# Design review: an antibody Fv against an Omp19 domain-containing protein

The starting design is an antibody Fv modelled against an alkaline proteinase inhibitor/outer membrane lipoprotein Omp19 domain-containing protein from Hyphomicrobiales.

Target sequence, possibly a single domain: MSVARLLRTCFIQAPLIPFAMLAALSAEPAGADEPLAKVIADGKPWEMFVVKRRASNILVFRPDGGGTISDGLASIHPTWRAVPGGICVRPKPGDAERCLDLARTKDGIAASQNGRTVWVLKR

Starting design: VH: EVKLEESGGGLVQPGGSMKLSCVASGITISSKELSWVRQSPEKGLEWVAEIQDKSYNYATHYAASVKGRFTISRDDSKSSVYLQMNNLRPEDTGIYYCTTEQENSRLPQYWGQGTSLTVSS VL: DIVLTQSPASLAVSLGQRATISCRASESVNDIGFNQLNWFQQRPGQPPKLLIYAASKLASGVPARFSGSGSGTDFSLNIHPMEEDDTAMYFCQQGYSWPVTFGGGTKLEIK

Computed backbone of the complex, before any changes:
Amino acid sequence: MSVARLLRTCFIQAPLIPFAMLAALSAEPAGADEPLAKVIADGKPWEMFVVKRRASNILVFRPDGGGTISDGLASIHPTWRAVPGGICVRPKPGDAERCLDLARTKDGIAASQNGRTVWVLKR
Amino acid sequence: EVKLEESGGGLVQPGGSMKLSCVASGITISSKELSWVRQSPEKGLEWVAEIQDKSYNYATHYAASVKGRFTISRDDSKSSVYLQMNNLRPEDTGIYYCTTEQENSRLPQYWGQGTSLTVSS
Amino acid sequence: DIVLTQSPASLAVSLGQRATISCRASESVNDIGFNQLNWFQQRPGQPPKLLIYAASKLASGVPARFSGSGSGTDFSLNIHPMEEDDTAMYFCQQGYSWPVTFGGGTKLEIK
Repeated sequence: MSVARLLRTCFIQAPLIPFAMLAALSAEPAGADEPLAKVIADGKPWEMFVVKRRASNILVFRPDGGGTISDGLASIHPTWRAVPGGICVRPKPGDAERCLDLARTKDGIAASQNGRTVWVLKR
Repeated sequence: EVKLEESGGGLVQPGGSMKLSCVASGITISSKELSWVRQSPEKGLEWVAEIQDKSYNYATHYAASVKGRFTISRDDSKSSVYLQMNNLRPEDTGIYYCTTEQENSRLPQYWGQGTSLTVSS
Repeated sequence: DIVLTQSPASLAVSLGQRATISCRASESVNDIGFNQLNWFQQRPGQPPKLLIYAASKLASGVPARFSGSGSGTDFSLNIHPMEEDDTAMYFCQQGYSWPVTFGGGTKLEIK
């Protein structure tokens, strides 16, 4: 909501301001309540620690559903979509999606499959 | 030209100690994971030890067969990596290569020429 | 640990013909579209040299007659046409699961 600034002039006649009370609606950002997939997909890089490899990729997911994952030598350009409690990632056109549960931890955002953490996204 | 040059190998008796050195040139190692890989006719190529860069607090890891006996270390200011090997066994015999990996790629892209270690009576 | 099984252990190929070397992983080395399987050439008296990374990507300076294919658990290195300089040991290597492991090698020579 754009806050409409009241024009103040030297000649003011004011009717009562009934909808000024409606502006008591919270304008606070709702970022803390966003699905974690959308928190991840802010267009900025994440360190994607791969638990099995004990090594990290660079992950960039964008709000438009695209992204890049790089291991420093090769890159892929996956697509992603948010799902309840998680994220689904398609590595390339024609590939099956891989769907992961997301949770916040003290180390970042953990991604799990079958109850086992496979990635930790760190910033 | 990237060059990795190992040194310090030789003949040693079982139970003895040896320190290998590797000097890199033509590449900056401060942002790279460094590893030692050995090769023997019996076991082929085996990863031995790794040491990560400063951004990972120089964390080290070892193959189970050498853990507790070998220590990897690095000196980025000298472009060097080292392998201290204690309580050597005949099965440690082989050619020891130092390798570099591009940031967390788990791909040993550059290899030195190797230095030979023989553990024998 | 992931075991890489190469076959054959030894292969003799006539000049100009195709050499095919297989590598089978004990579990998939594909994570989110990355096949973390690489191929190395080792000529006599030399260290291993990277040929193929990410299953199919040619390393810098490697001739186009080398190619890699496969996904998941089954991978192949192809050399066509076979040349004299290709006499060497060939190793697959996985970087998917710690610790890094190597195949047992395939000795390739001219028939």

Numbering runs sequentially along each chain, not by an antibody scheme. All structures and binding effects are computed, and would need experiments to confirm them.

In CDR-H3, heavy Asn104 and Arg106 hydrogen bond to the target's Arg53–Arg54 segment, while heavy Gln102, Ser105 and Leu107 gather around target Leu73, joined by light Tyr53. In CDR-L1, light Ile32 and Phe34 cover a patch that includes target Ile69, Ile76 and Trp119, and light Gln36 hydrogen bonds to target Asp71. Light Glu27, Tyr96 and Trp98 meet target Lys52.

Each mutant is made from, and compared with, the best design so far, called the parent.

## 1. Heavy P108M

Heavy P108M ranks better and becomes the parent. Neither proline nor methionine keeps a contact with the target from this CDR-H3 position. Elsewhere, light Asp31 gains a salt bridge with target Arg53, and light Ser97 settles against target Lys52. The benefit may be indirect, with the loop adjusting once proline no longer constrains its backbone.

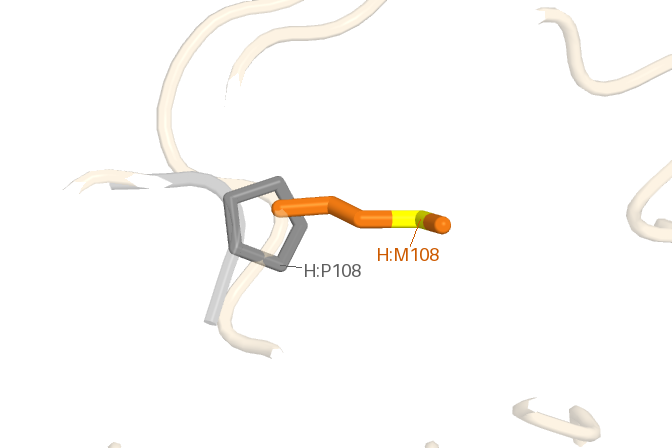
Heavy P108M, with the old side chain gray and the new one orange; target residues are blue in close-ups, but none is near enough to appear here. The close-ups each come from a single predicted structure, whose polar contacts are dashed; the text counts only contacts that most of the models share.

## 2. Light Q36G

The predicted effect of light Q36G is negative, so the parent stays. In the parent, this CDR-L1 glutamine only grazes target Arg53 and Asp71. Glycine gives up even that, and the salt bridge between light Asp31 and target Arg53 disappears. A side chain here may help hold the loop against these charged residues.

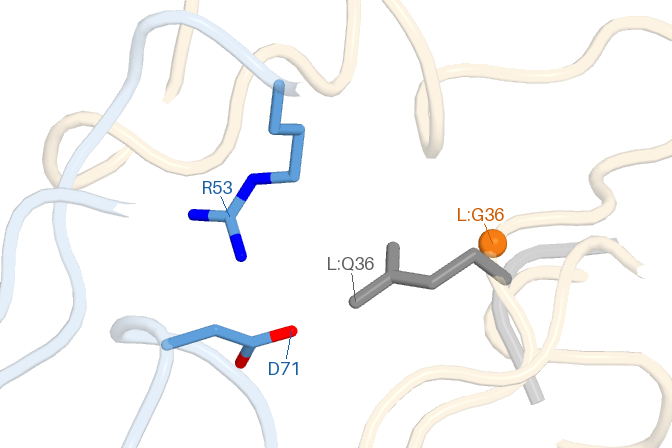
Light Q36G with target Arg53 and Asp71.

## 3. Heavy S105T

Heavy S105T is predicted to be neutral and is not kept. Serine in this CDR-H3 position rests on target Leu73, and threonine reaches target Asp71 as well. The added methyl group seems to fit without contributing much.

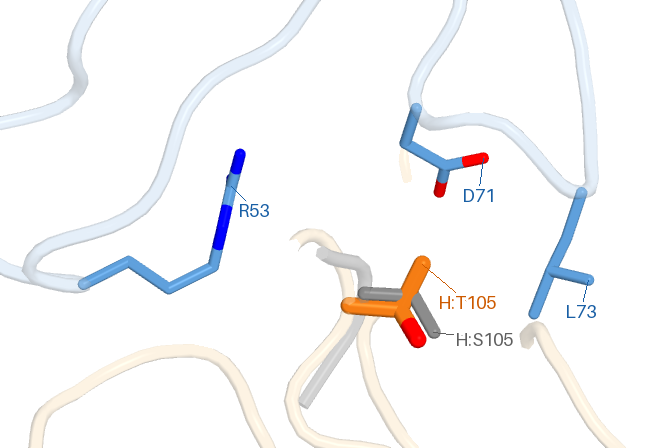
Heavy S105T with target Arg53, Asp71 and Leu73.

## 4. Heavy D53N

With heavy D53N, the mutant ranks about the same, leaving the parent in place. Neither aspartate nor asparagine engages the target consistently from this CDR-H2 position, which may be why removing the charge matters little.

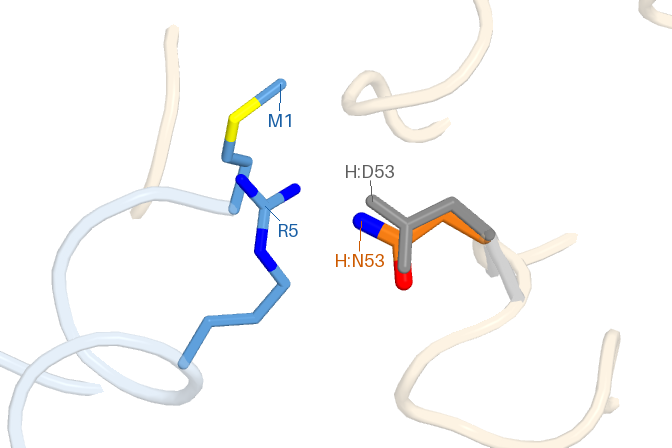
Heavy D53N with target Met1 and Arg5.

## 5. Light S97D

Light S97D, in CDR-L3, leaves predicted binding essentially unchanged and is set aside. It trades serine's contact with target Lys52 for a salt bridge with target Arg54, and light Asp31 gains contacts with target Arg53 and Asn57. However, light Trp98 loses its backbone hydrogen bond to target Lys52, and heavy Ser105 leaves target Leu73. Heavy Arg106 stops packing against target Arg53 while their like charges come close. The gains and losses plausibly cancel.

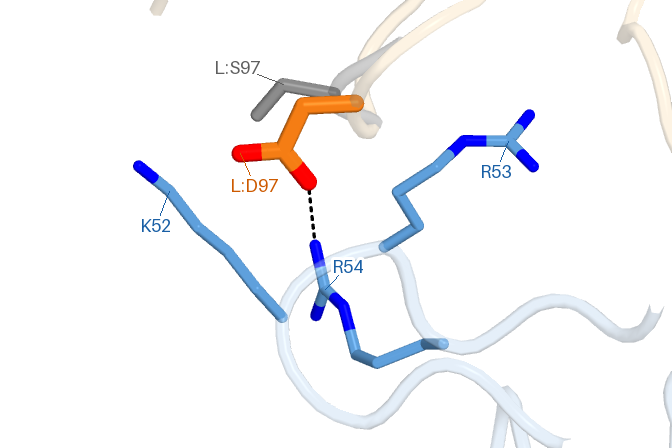
Light S97D with target Lys52, Arg53 and Arg54, the old binder overlaid on the new pose.

## 6. Heavy E103T

Heavy E103T matches the parent in silico and is not carried forward. This CDR-H3 glutamate has no lasting target contact, and threonine merely brushes target Ala55. The interface appears to depend little on either side chain.

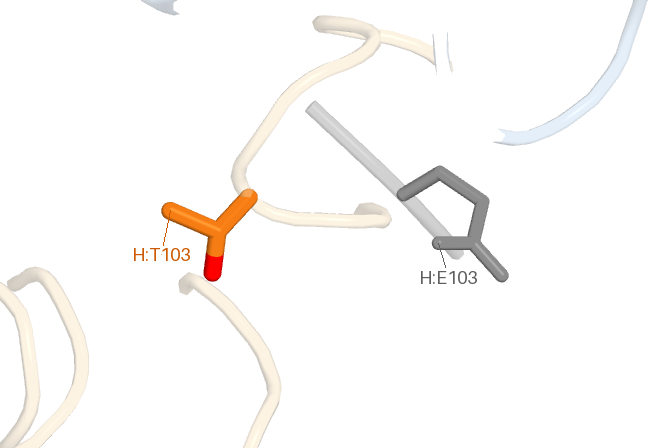
Heavy E103T, with the old binder overlaid on the new pose and no target residue near enough to draw.

## 7. Light F34G

Light F34G is predicted to be strongly deleterious and is rejected. The CDR-L1 phenylalanine lies across target Ile69, Ser70, Asp71, Ala74, Ser75 and Ile76. With glycine, the binder cannot be placed reliably, so there are no new contacts to interpret. The ring probably anchors the complex by burying nonpolar surface, though glycine may also loosen the loop.

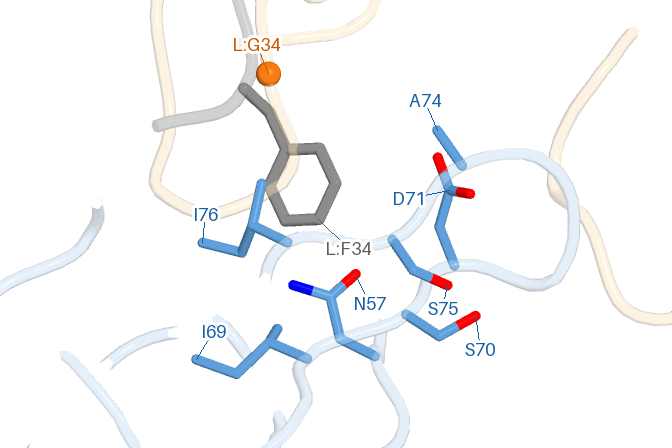
Light F34G with target Asn57, Ile69 to Asp71, and Ala74 to Ile76.

## 8. Heavy Y56R

Heavy Y56R is predicted to boost binding, and the parent becomes heavy Y56R + P108M. The CDR-H2 tyrosine hardly reaches target Glu47, whereas arginine forms a salt bridge with it and hydrogen bonds to target Ser56. A long, flexible side chain with a positive tip seems well suited to this acidic, polar spot on the target's strands.

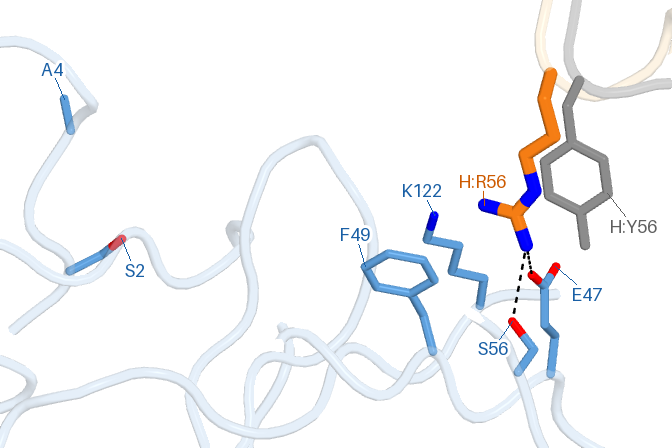
Heavy Y56R with target residues including Glu47, Phe49 and Ser56.

## 9. Light E27F

The light E27F mutant underperforms in silico and is dropped. Glutamate in this CDR-L1 position forms a salt bridge with target Lys52, while phenylalanine finds no stable partner. Loss of the charge pair is the likely cost.

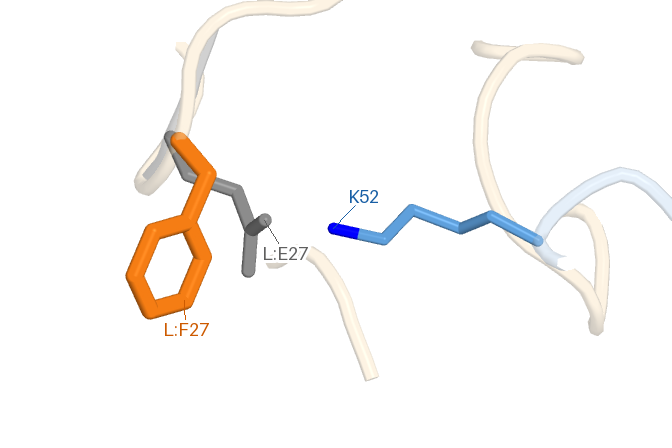
Light E27F with target Lys52.

## 10. Heavy N104E

Heavy N104E ranks far worse, so asparagine stays. In the parent, this CDR-H3 residue hydrogen bonds through its backbone to target Arg53 and sits against target Ser56. Glutamate does neither and only skims target Asp71. Heavy Ser105 and Arg106 also lose their packing against target Asp71 and Arg53, respectively, and new contacts with target Ala55 and Pro91 do not compensate. A longer, negative side chain near the target's aspartate may push the loop out of position.

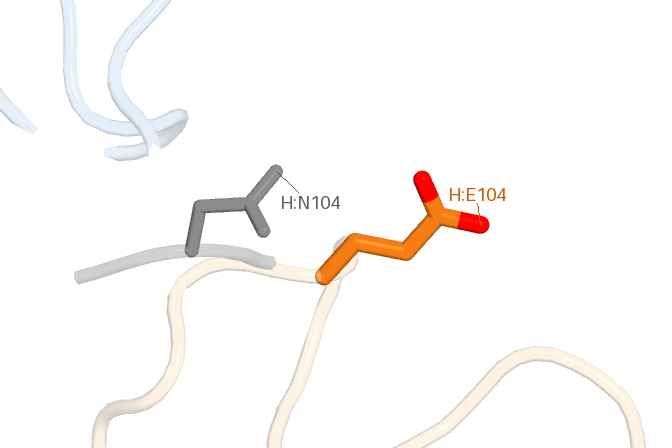
Heavy N104E, with the old binder overlaid on the new pose and no target residue within drawing range.

## 11. Heavy L107V

The predicted effect of heavy L107V is neutral, and the parent is retained. Both side chains touch target Leu73, suggesting that a smaller aliphatic residue suffices at this CDR-H3 position. Nearby, heavy Ser105 exchanges packing against target Asp71 for a backbone hydrogen bond with it.

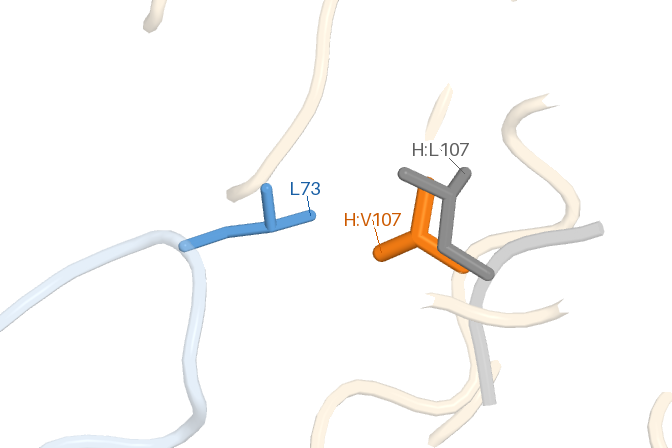
Heavy L107V with target Leu73.

## 12. Heavy R106Q

Heavy R106Q is predicted to diminish binding sharply and is discarded. The CDR-H3 arginine hydrogen bonds to the backbone of target Arg53 and Arg54 and lies against the former. Glutamine instead meets target Arg8 in a shifted pose. Light Ile32 picks up target Pro91, but heavy Gln102 loses target Leu73, and heavy Asn104 loses target Arg53 and Ser56. Arginine's reach and hydrogen bond donors probably help set the position of the whole loop.

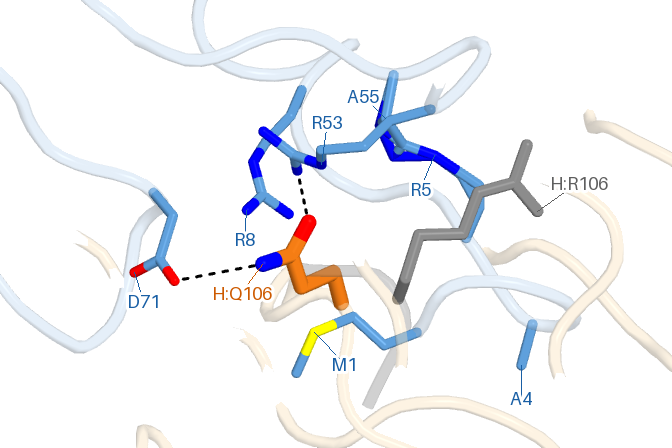
Heavy R106Q with target residues including Arg8, Arg53 and Ala55, the old binder overlaid on the new pose.

## 13. Light Y53I

The framework edit light Y53I ranks worse and is not adopted. Isoleucine contacts target Leu73, as tyrosine does. Light Ile32 also gains target Pro91, and light Lys57 gains a hydrogen bond to the backbone of target Leu73. These contacts do not explain the decline.

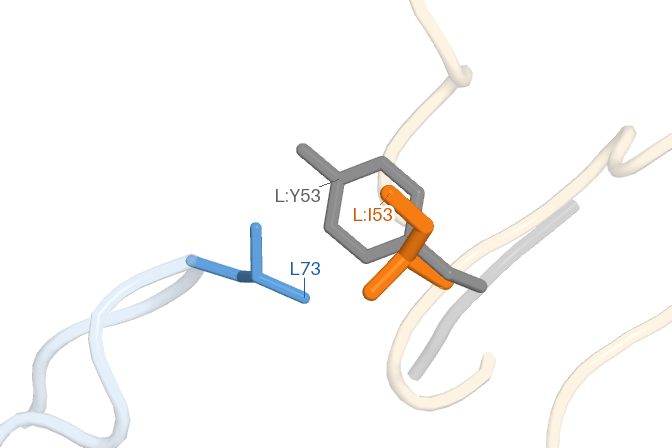
Light Y53I with target Leu73.

## 14. Light Q36R

Light Q36R is predicted to be beneficial and joins the parent. Where glutamine has only marginal contact with target Arg53 and Asp71, arginine lies against target Asp71, forms a salt bridge with it and hydrogen bonds to target Asn57. Elsewhere in CDR-L1, light Ile32 gains target Pro91 and light Phe34 releases target Asp71. The new polar contacts apparently outweigh the nearby positive charge of target Arg53. Together with the glycine result, this suggests that the position rewards a side chain able to engage target Asp71.

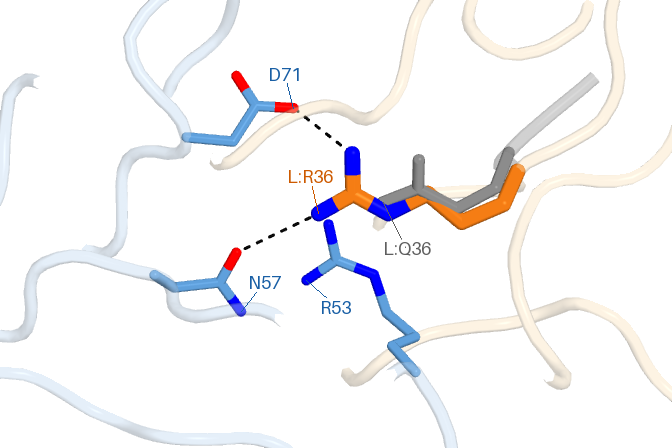
Light Q36R with target Arg53, Asn57 and Asp71.

## 15. Light Y96R

Light Y96R performs about as well as the parent in silico and is left out. The CDR-L3 tyrosine leans on target Lys52 and Arg53, whereas arginine brings a like charge close to that lysine. Light Phe34 regains target Asp71, but heavy Arg56 and Asn104 lose target Ser56, and light Ile32 loses target Ile69. These mostly unfavorable changes do not account for the even outcome.

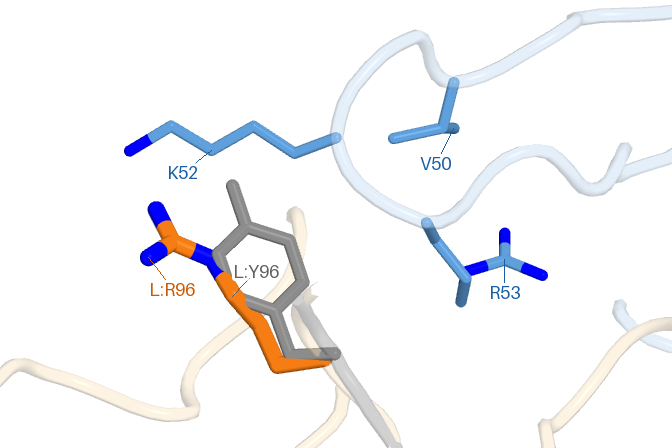
Light Y96R with target Val50, Lys52 and Arg53.

## The final design

The best design carries heavy Y56R + heavy P108M + light Q36R. It ranks far better than the starting design, and its interface is predicted with confidence.

Final sequence: VH: EVKLEESGGGLVQPGGSMKLSCVASGITISSKELSWVRQSPEKGLEWVAEIQDKSRNYATHYAASVKGRFTISRDDSKSSVYLQMNNLRPEDTGIYYCTTEQENSRLMQYWGQGTSLTVSS VL: DIVLTQSPASLAVSLGQRATISCRASESVNDIGFNRLNWFQQRPGQPPKLLIYAASKLASGVPARFSGSGSGTDFSLNIHPMEEDDTAMYFCQQGYSWPVTFGGGTKLEIK

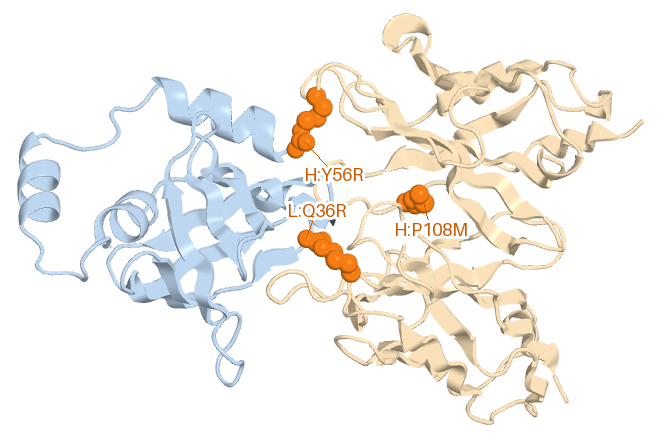
The final complex, with the target pale blue, the binder pale orange and the side chains changed from the start as orange spheres.

## What this target wants

The predictions favor a binder anchored through CDR-L1 and CDR-H3. Light Phe34 supplies a large nonpolar ring for the patch around target Ile69 and Ile76. Heavy Asn104, compact and neutral, and heavy Arg106, a long hydrogen bond donor, hold the target's Arg53–Arg54 segment. Each has been compared with only one replacement, so other side chains might serve.

Around this core, the predictions favor complementary charges: arginine at heavy 56 for target Glu47, arginine at light 36 for target Asp71, and glutamate at light 27 for target Lys52. They also prefer methionine to proline at heavy 108, probably for an indirect reason. Beside target Leu73, heavy 105 and 107 tolerate conservative edits, while light 53 does better with tyrosine than isoleucine.

The predictions argue against glycine at light 34 or 36, glutamate at heavy 104, glutamine at heavy 106 and phenylalanine at light 27. As light S97D suggests, a new salt bridge may bring no gain when it displaces existing contacts.